Minibinder mutations against a putative pre-16S rRNA nuclease

The target is a putative pre-16S rRNA nuclease from Candidatus Dependentiae.

Target sequence: MPKIMALDLGDQWVGIALSDTSLIFAKPNTTVNINDIEEFLSNFIEKENIKEIVIGYPKTLRGTESEQTLKVLNWKSQVEKKFPEIKFVLWDERLSSKRAAALKPAKTKDEKLKSHAIAAAFILDSYLSFLSSRI

Starting binder sequence: DESSYAKLLKLLYKLKAKKLRELLEKFKKMDEKGKRKIYSRIKRAIKEFKEFEREYKEYKKKQ

Modelled complex:
Amino acid sequence: MPKIMALDLGDQWVGIALSDTSLIFAKPNTTVNINDIEEFLSNFIEKENIKEIVIGYPKTLRGTESEQTLKVLNWKSQVEKKFPEIKFVLWDERLSSKRAAALKPAKTKDEKLKSHAIAAAFILDSYLSFLSSRI
Amino acid sequence: DESSYAKLLKLLYKLKAKKLRELLEKFKKMDEKGKRKIYSRIKRAIKEFKEFEREYKEYKKKQ
């Protein structure tokens, strides 16, 4: 089965996670600058045969849209035009938001960047669990 | 006190362990035909978990 990718879309950095072909585990992959994400996606989609990309949806606890939510929606609209064959899915990142709120700052810049990839892995894991529960 | 990265990594490890445990429990309960169908997926899942576990333990040693 095609692998599924997830994005933790931030203002500067995008965390990337990738599933296995059995759609069981979400693995942190890398973190890329937001300005490089479209080039990264172009290469990575072909390399990994990606057909579906999950985007973390930063909802408030009250369920209202924020400025960040609108940025994610606008970005999704733009990439759908560039990659029309890819299914883009908005996915609730409640676990990622909850975990981030409980955390102290990362110790190094490298750990800070890797934390974005781990956040994407939590988003993807939640989505994979949803898919498995449908069958 | 653990950093945000350390806490996230620990939570991810626990999540993967839980998923593997649940998968193995389902595998044990399958009949022989069912077991043969998913055996390669089970082997791959174990290998991937062991690789992540090794990385996690190495990270912990350096803390």

All structures and binding effects here are computed estimates, which only experiments could confirm.

1. We begin with A45G, in the binder's second helix, and the prediction comes out about level with the starting design, our first reference. Ala45 rests against the target's Phe25, which glycine hardly reaches, and the binder's Arg44 loses its hydrogen bond to the target's Ser22. Neither contact seems essential, and the reference stays.

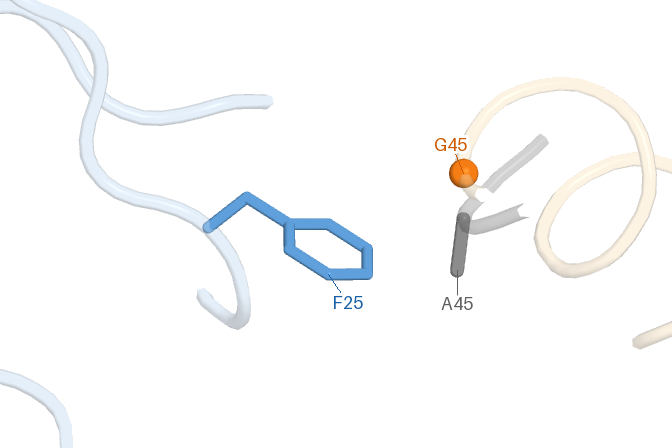
A45G beside the target's Phe25, with the old side chain in gray, the new in orange and target residues in blue. Dashes in these pictures mark polar contacts in a single prediction; only those that persist from model to model count as bonds in the text.

2. S4P, early in the first helix, is expected neither to help nor to hurt. Ser4 touches the target's Leu103 and hydrogen-bonds to the backbone of Lys104 and Ala106. Proline cannot donate hydrogen bonds, but it nestles against that same loop at Lys104, Pro105 and Ala106, which may compensate. We keep serine.

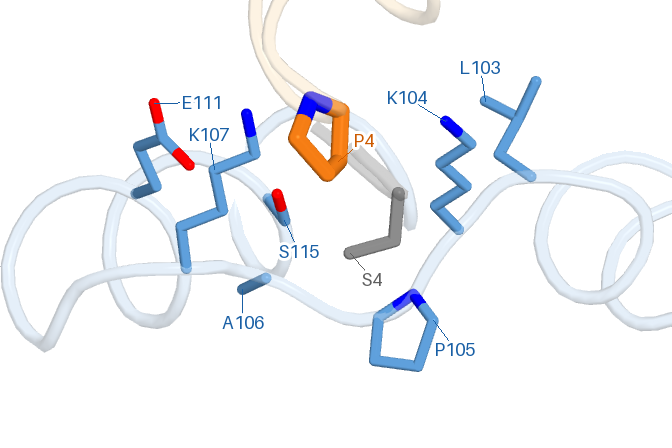
S4P with the target's Leu103 through Lys107, Glu111 and Ser115.

3. Next door, Y5K comes out behind in the prediction. Tyr5 lies against Glu111, Lys114 and Ile118 on a target helix. With lysine, the model cannot place the binder with confidence, so we have no new contacts to read. Losing the broad ring and bringing a positive charge near the target's Lys114 could both contribute. Tyrosine stays.

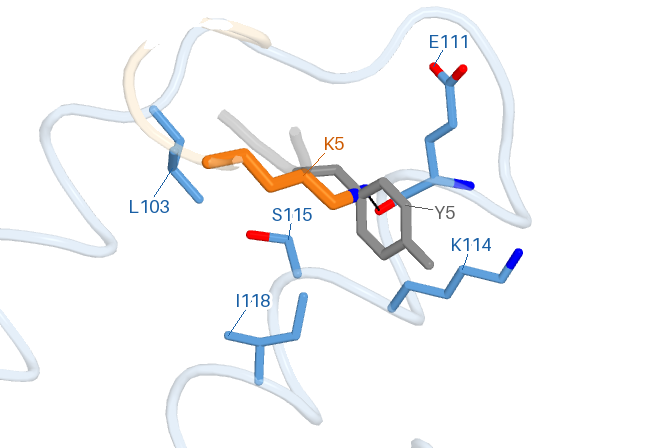
Y5K with the target's Glu111, Lys114 and Ile118.

4. The L11W variant is about as likely to bind as the reference, by the model. Leu11, in the first helix, touches the target's Arg99 and Phe122, while tryptophan retains only Phe122. There is apparently room for a large ring, but no advantage in it, and the mutation is dropped.

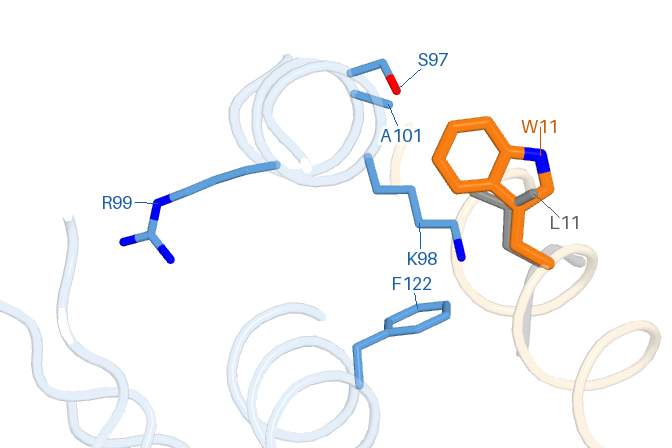
L11W with the target's Arg99 and Phe122.

5. L8I is expected to hurt. Leu8 reaches from the first helix into a largely hydrophobic patch formed by the target's Leu103, Ser115, Ile118 and Phe122. The isoleucine variant yields no reliable bound arrangement. The two side chains are the same size, so shape is the likely issue: isoleucine branches right beside the backbone and may fit the patch less well. We keep leucine.

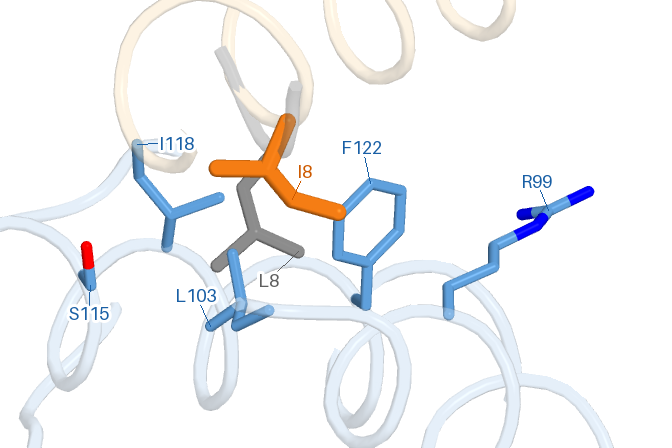
L8I with the target's Leu103, Ser115, Ile118 and Phe122.

6. At the binder's C-terminus, Q63V leaves the prediction essentially unchanged. Gln63 hydrogen-bonds to the target's Lys107, whereas valine makes no lasting contact. A polar bond at a chain end, probably mobile and exposed to water, seems to be worth little. The reference is unchanged.

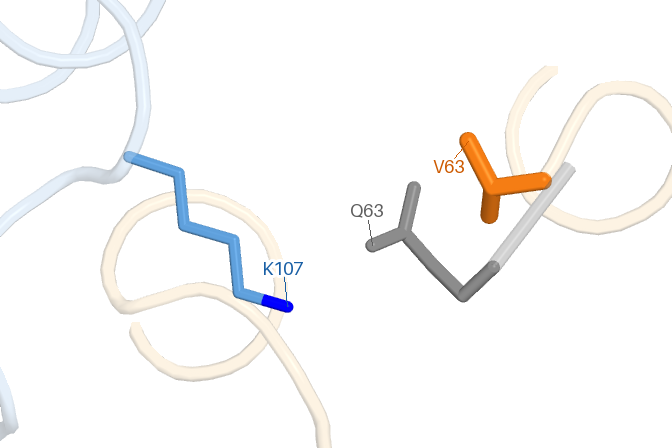
Q63V with the target's Lys107.

7. K16N, in the first helix, comes out far ahead in the prediction. Asparagine does what Lys16 does, touching the target's Phe25 and hydrogen-bonding to the backbone of Ala26. The differences lie nearby: the binder's Lys19 gains contact with the target's Ile24 and a hydrogen bond to the Asp125 backbone, and the binder's Leu20 now meets Phe25. Perhaps the shorter side chain lets this stretch of helix settle closer. This variant becomes the reference.

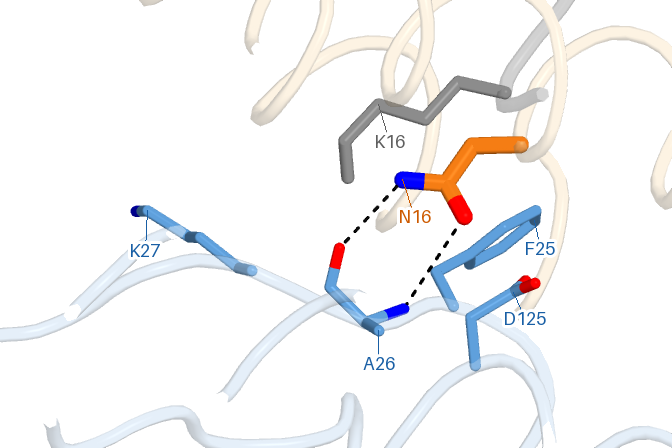
K16N with the target's Phe25, Ala26, Lys27 and Asp125.

8. At the same position, N16L makes the design less likely to bind, by the model. Leucine still touches the target's Phe25, but its side chain cannot hydrogen-bond to Ala26. The binder's Lys19 also gives up its two new contacts, although Ser4 gains backbone bonds to the target. Position 16 appears to favor a side chain that is both short and polar, so Asn16 stays.

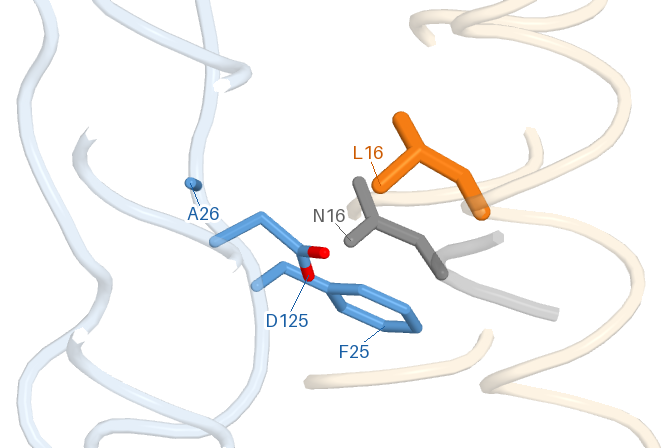
N16L with the target's Phe25, Ala26 and Asp125.

9. L15I is expected to help. Leu15, in the first helix, lies against the target's Phe122 and Asp125, and isoleucine only grazes them. The binder's Leu9 also loses the target's Ile118, and its Leu12 loses Pro28 and Ala121. These losses do not explain the improvement. The new reference carries both K16N and L15I.

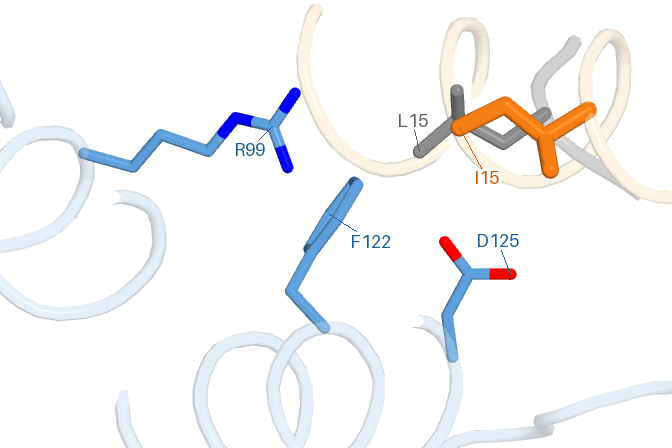
L15I with the target's Arg99, Phe122 and Asp125.

10. In the second helix, F49G falls far behind in the prediction. Phe49 meets the target's Phe25, ring against ring, and glycine leaves almost nothing of that contact. Glycine also tends to destabilize helices, so the binder's own fold may suffer too. New contacts near the binder's N-terminus do not make up for it, and we retain Phe49.

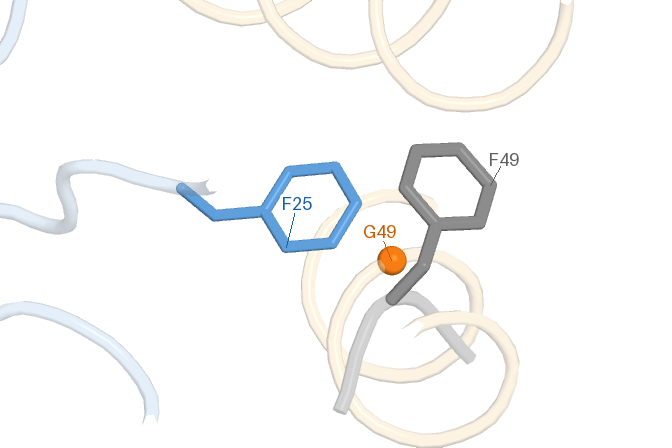
F49G with the target's Phe25.

11. With L8V, the design is much less likely to bind, by the model. In the current reference, Leu8 touches the target's Arg99, Leu103, Ile118 and Phe122. Valine keeps the last three but no longer reaches Arg99, and the binder's Glu48 loses the target's Phe25 and sits near the like-charged Asp20. Valine shares isoleucine's early branch and is smaller, which suggests that this patch needs leucine's shape and reach. Leu8 stays.

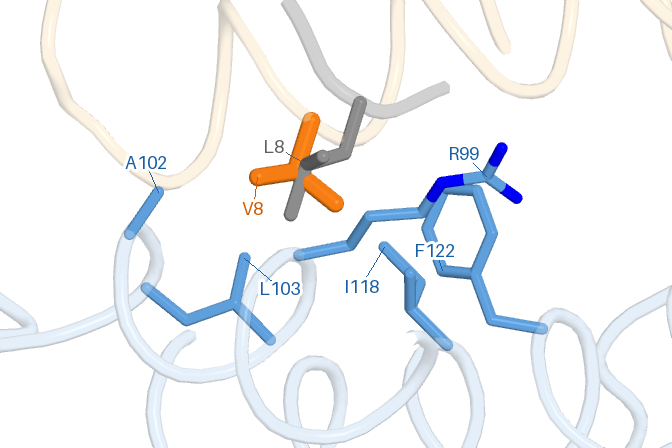
L8V with the target's Arg99, Leu103, Ile118 and Phe122.

12. L20I, in the first helix, comes out ahead in the prediction. Both side chains contact the target's Phe25. With isoleucine, the binder's Leu23 meets the target's Ile24, and its Arg41 touches and hydrogen-bonds to Ser22, while a salt bridge from its Glu55 to the target's Lys27 disappears. A better fit around the target's Ser22 to Phe25 loop may outweigh that loss. L20I joins the reference.

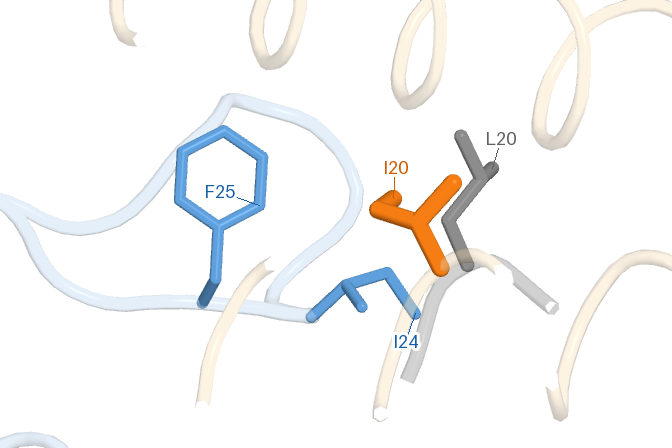
L20I with the target's Ile24 and Phe25.

13. L11E is expected to make little difference. Glutamate keeps leucine's contacts with the target's Arg99 and Phe122 and adds a salt bridge to Arg99. The cost of drawing charged groups out of water may cancel the attraction. Together with the tryptophan result, this suggests a tolerant position, and we keep leucine.

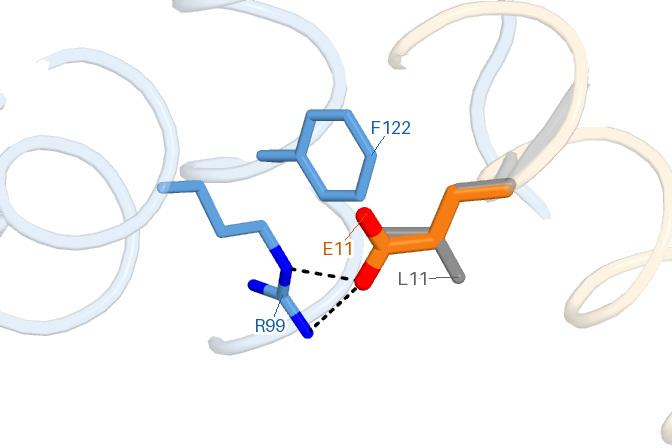
L11E with the target's Arg99 and Phe122.

14. K19F is expected to hurt badly. From the first helix, Lys19 lays its carbon chain against the target's Ile24, forms a salt bridge with Asp125 and hydrogen-bonds to Ser129. With phenylalanine, the model finds no dependable placement for the binder. A ring can make neither polar interaction, which plausibly explains the setback. Lysine stays.

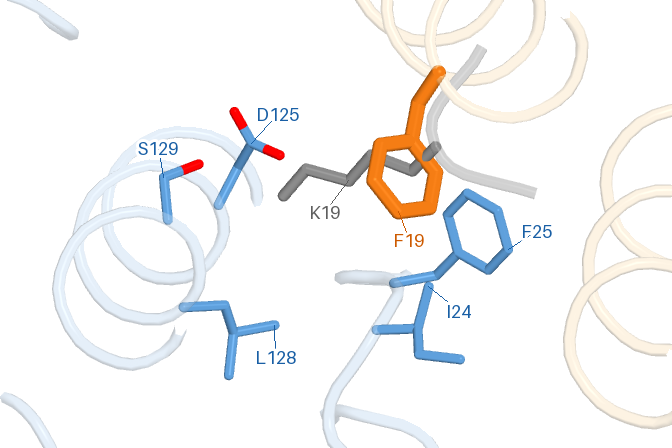
K19F with the target's Ile24, Asp125 and Ser129.

15. The I20S variant comes out far behind in the prediction. Serine still touches the target's Phe25, but it is small and polar and presumably covers the ring less well than isoleucine or leucine. Contacts shift along the helix as well: among other changes, the binder's Lys19 loses its bond to the target's Ser129, and its Leu12 trades Ile118 for Pro28 and Ala121. We keep Ile20.

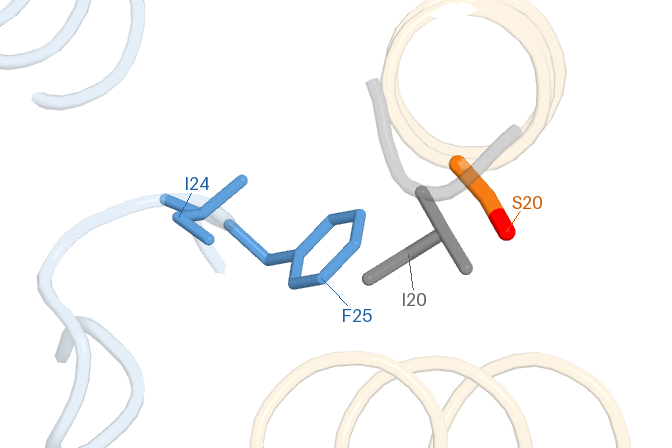
I20S with the target's Ile24 and Phe25.

16. Y59W, late in the second helix, leaves the design no more or less likely to bind, by the model. Tyr59 hydrogen-bonds to the target's Glu111 in the starting design, but has no persistent target contact in the current reference. Tryptophan finds none either, which fits the neutral result, and it is not adopted.

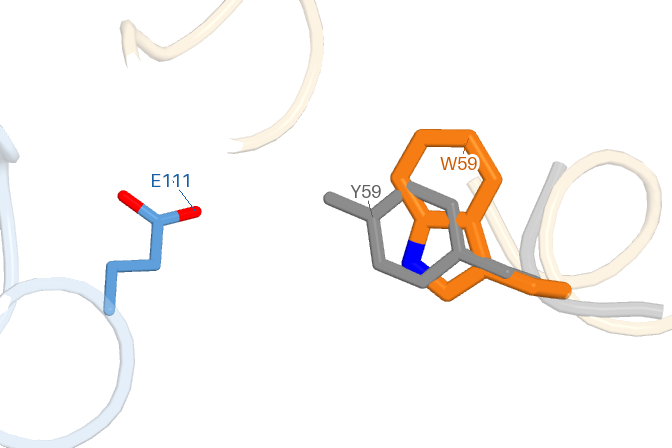
Y59W with the target's Glu111.

The best design is therefore variant 12, which combines L15I, K16N and L20I. It comes out far ahead of the start in the prediction, and its interface is modelled with confidence.

Final binder sequence: DESSYAKLLKLLYKINAKKIRELLEKFKKMDEKGKRKIYSRIKRAIKEFKEFEREYKEYKKKQ

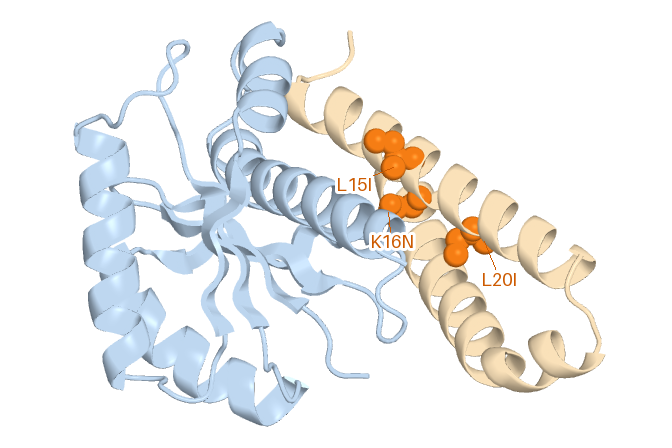
The final complex, with the target in pale blue, the binder in pale orange and the side chains that differ from the start as orange spheres.

So what does this target want from a binder? The predictions favor covering two hydrophobic areas, mostly with the first helix. One is formed by the target's Leu103, Ile118 and Phe122. Here the binder does best with leucine at position 8 and the tyrosine ring at position 5, alongside Leu12, which is never varied. The other centers on the target's Phe25, where the predictions favor a sizeable hydrophobic side chain at binder position 20, with isoleucine the best of those tried, and phenylalanine at position 49.

Beside these, two polar positions matter: a short asparagine at 16, hydrogen-bonding to the target's Ala26 backbone, and lysine at 19, engaging the target's Asp125 and Ser129. Isoleucine is preferred to leucine at 15, for reasons the contacts do not reveal. Binder positions 4, 11, 45, 59 and 63 accept the substitutions tried, and an added salt bridge at 11 brings no predicted gain.

The predictions argue against side chains that branch beside the backbone at 8, lysine at 5, hydrophobic replacements for the polar residues at 16 and 19, and shrinking the side chains at 20 and 49 that cover the target's Phe25.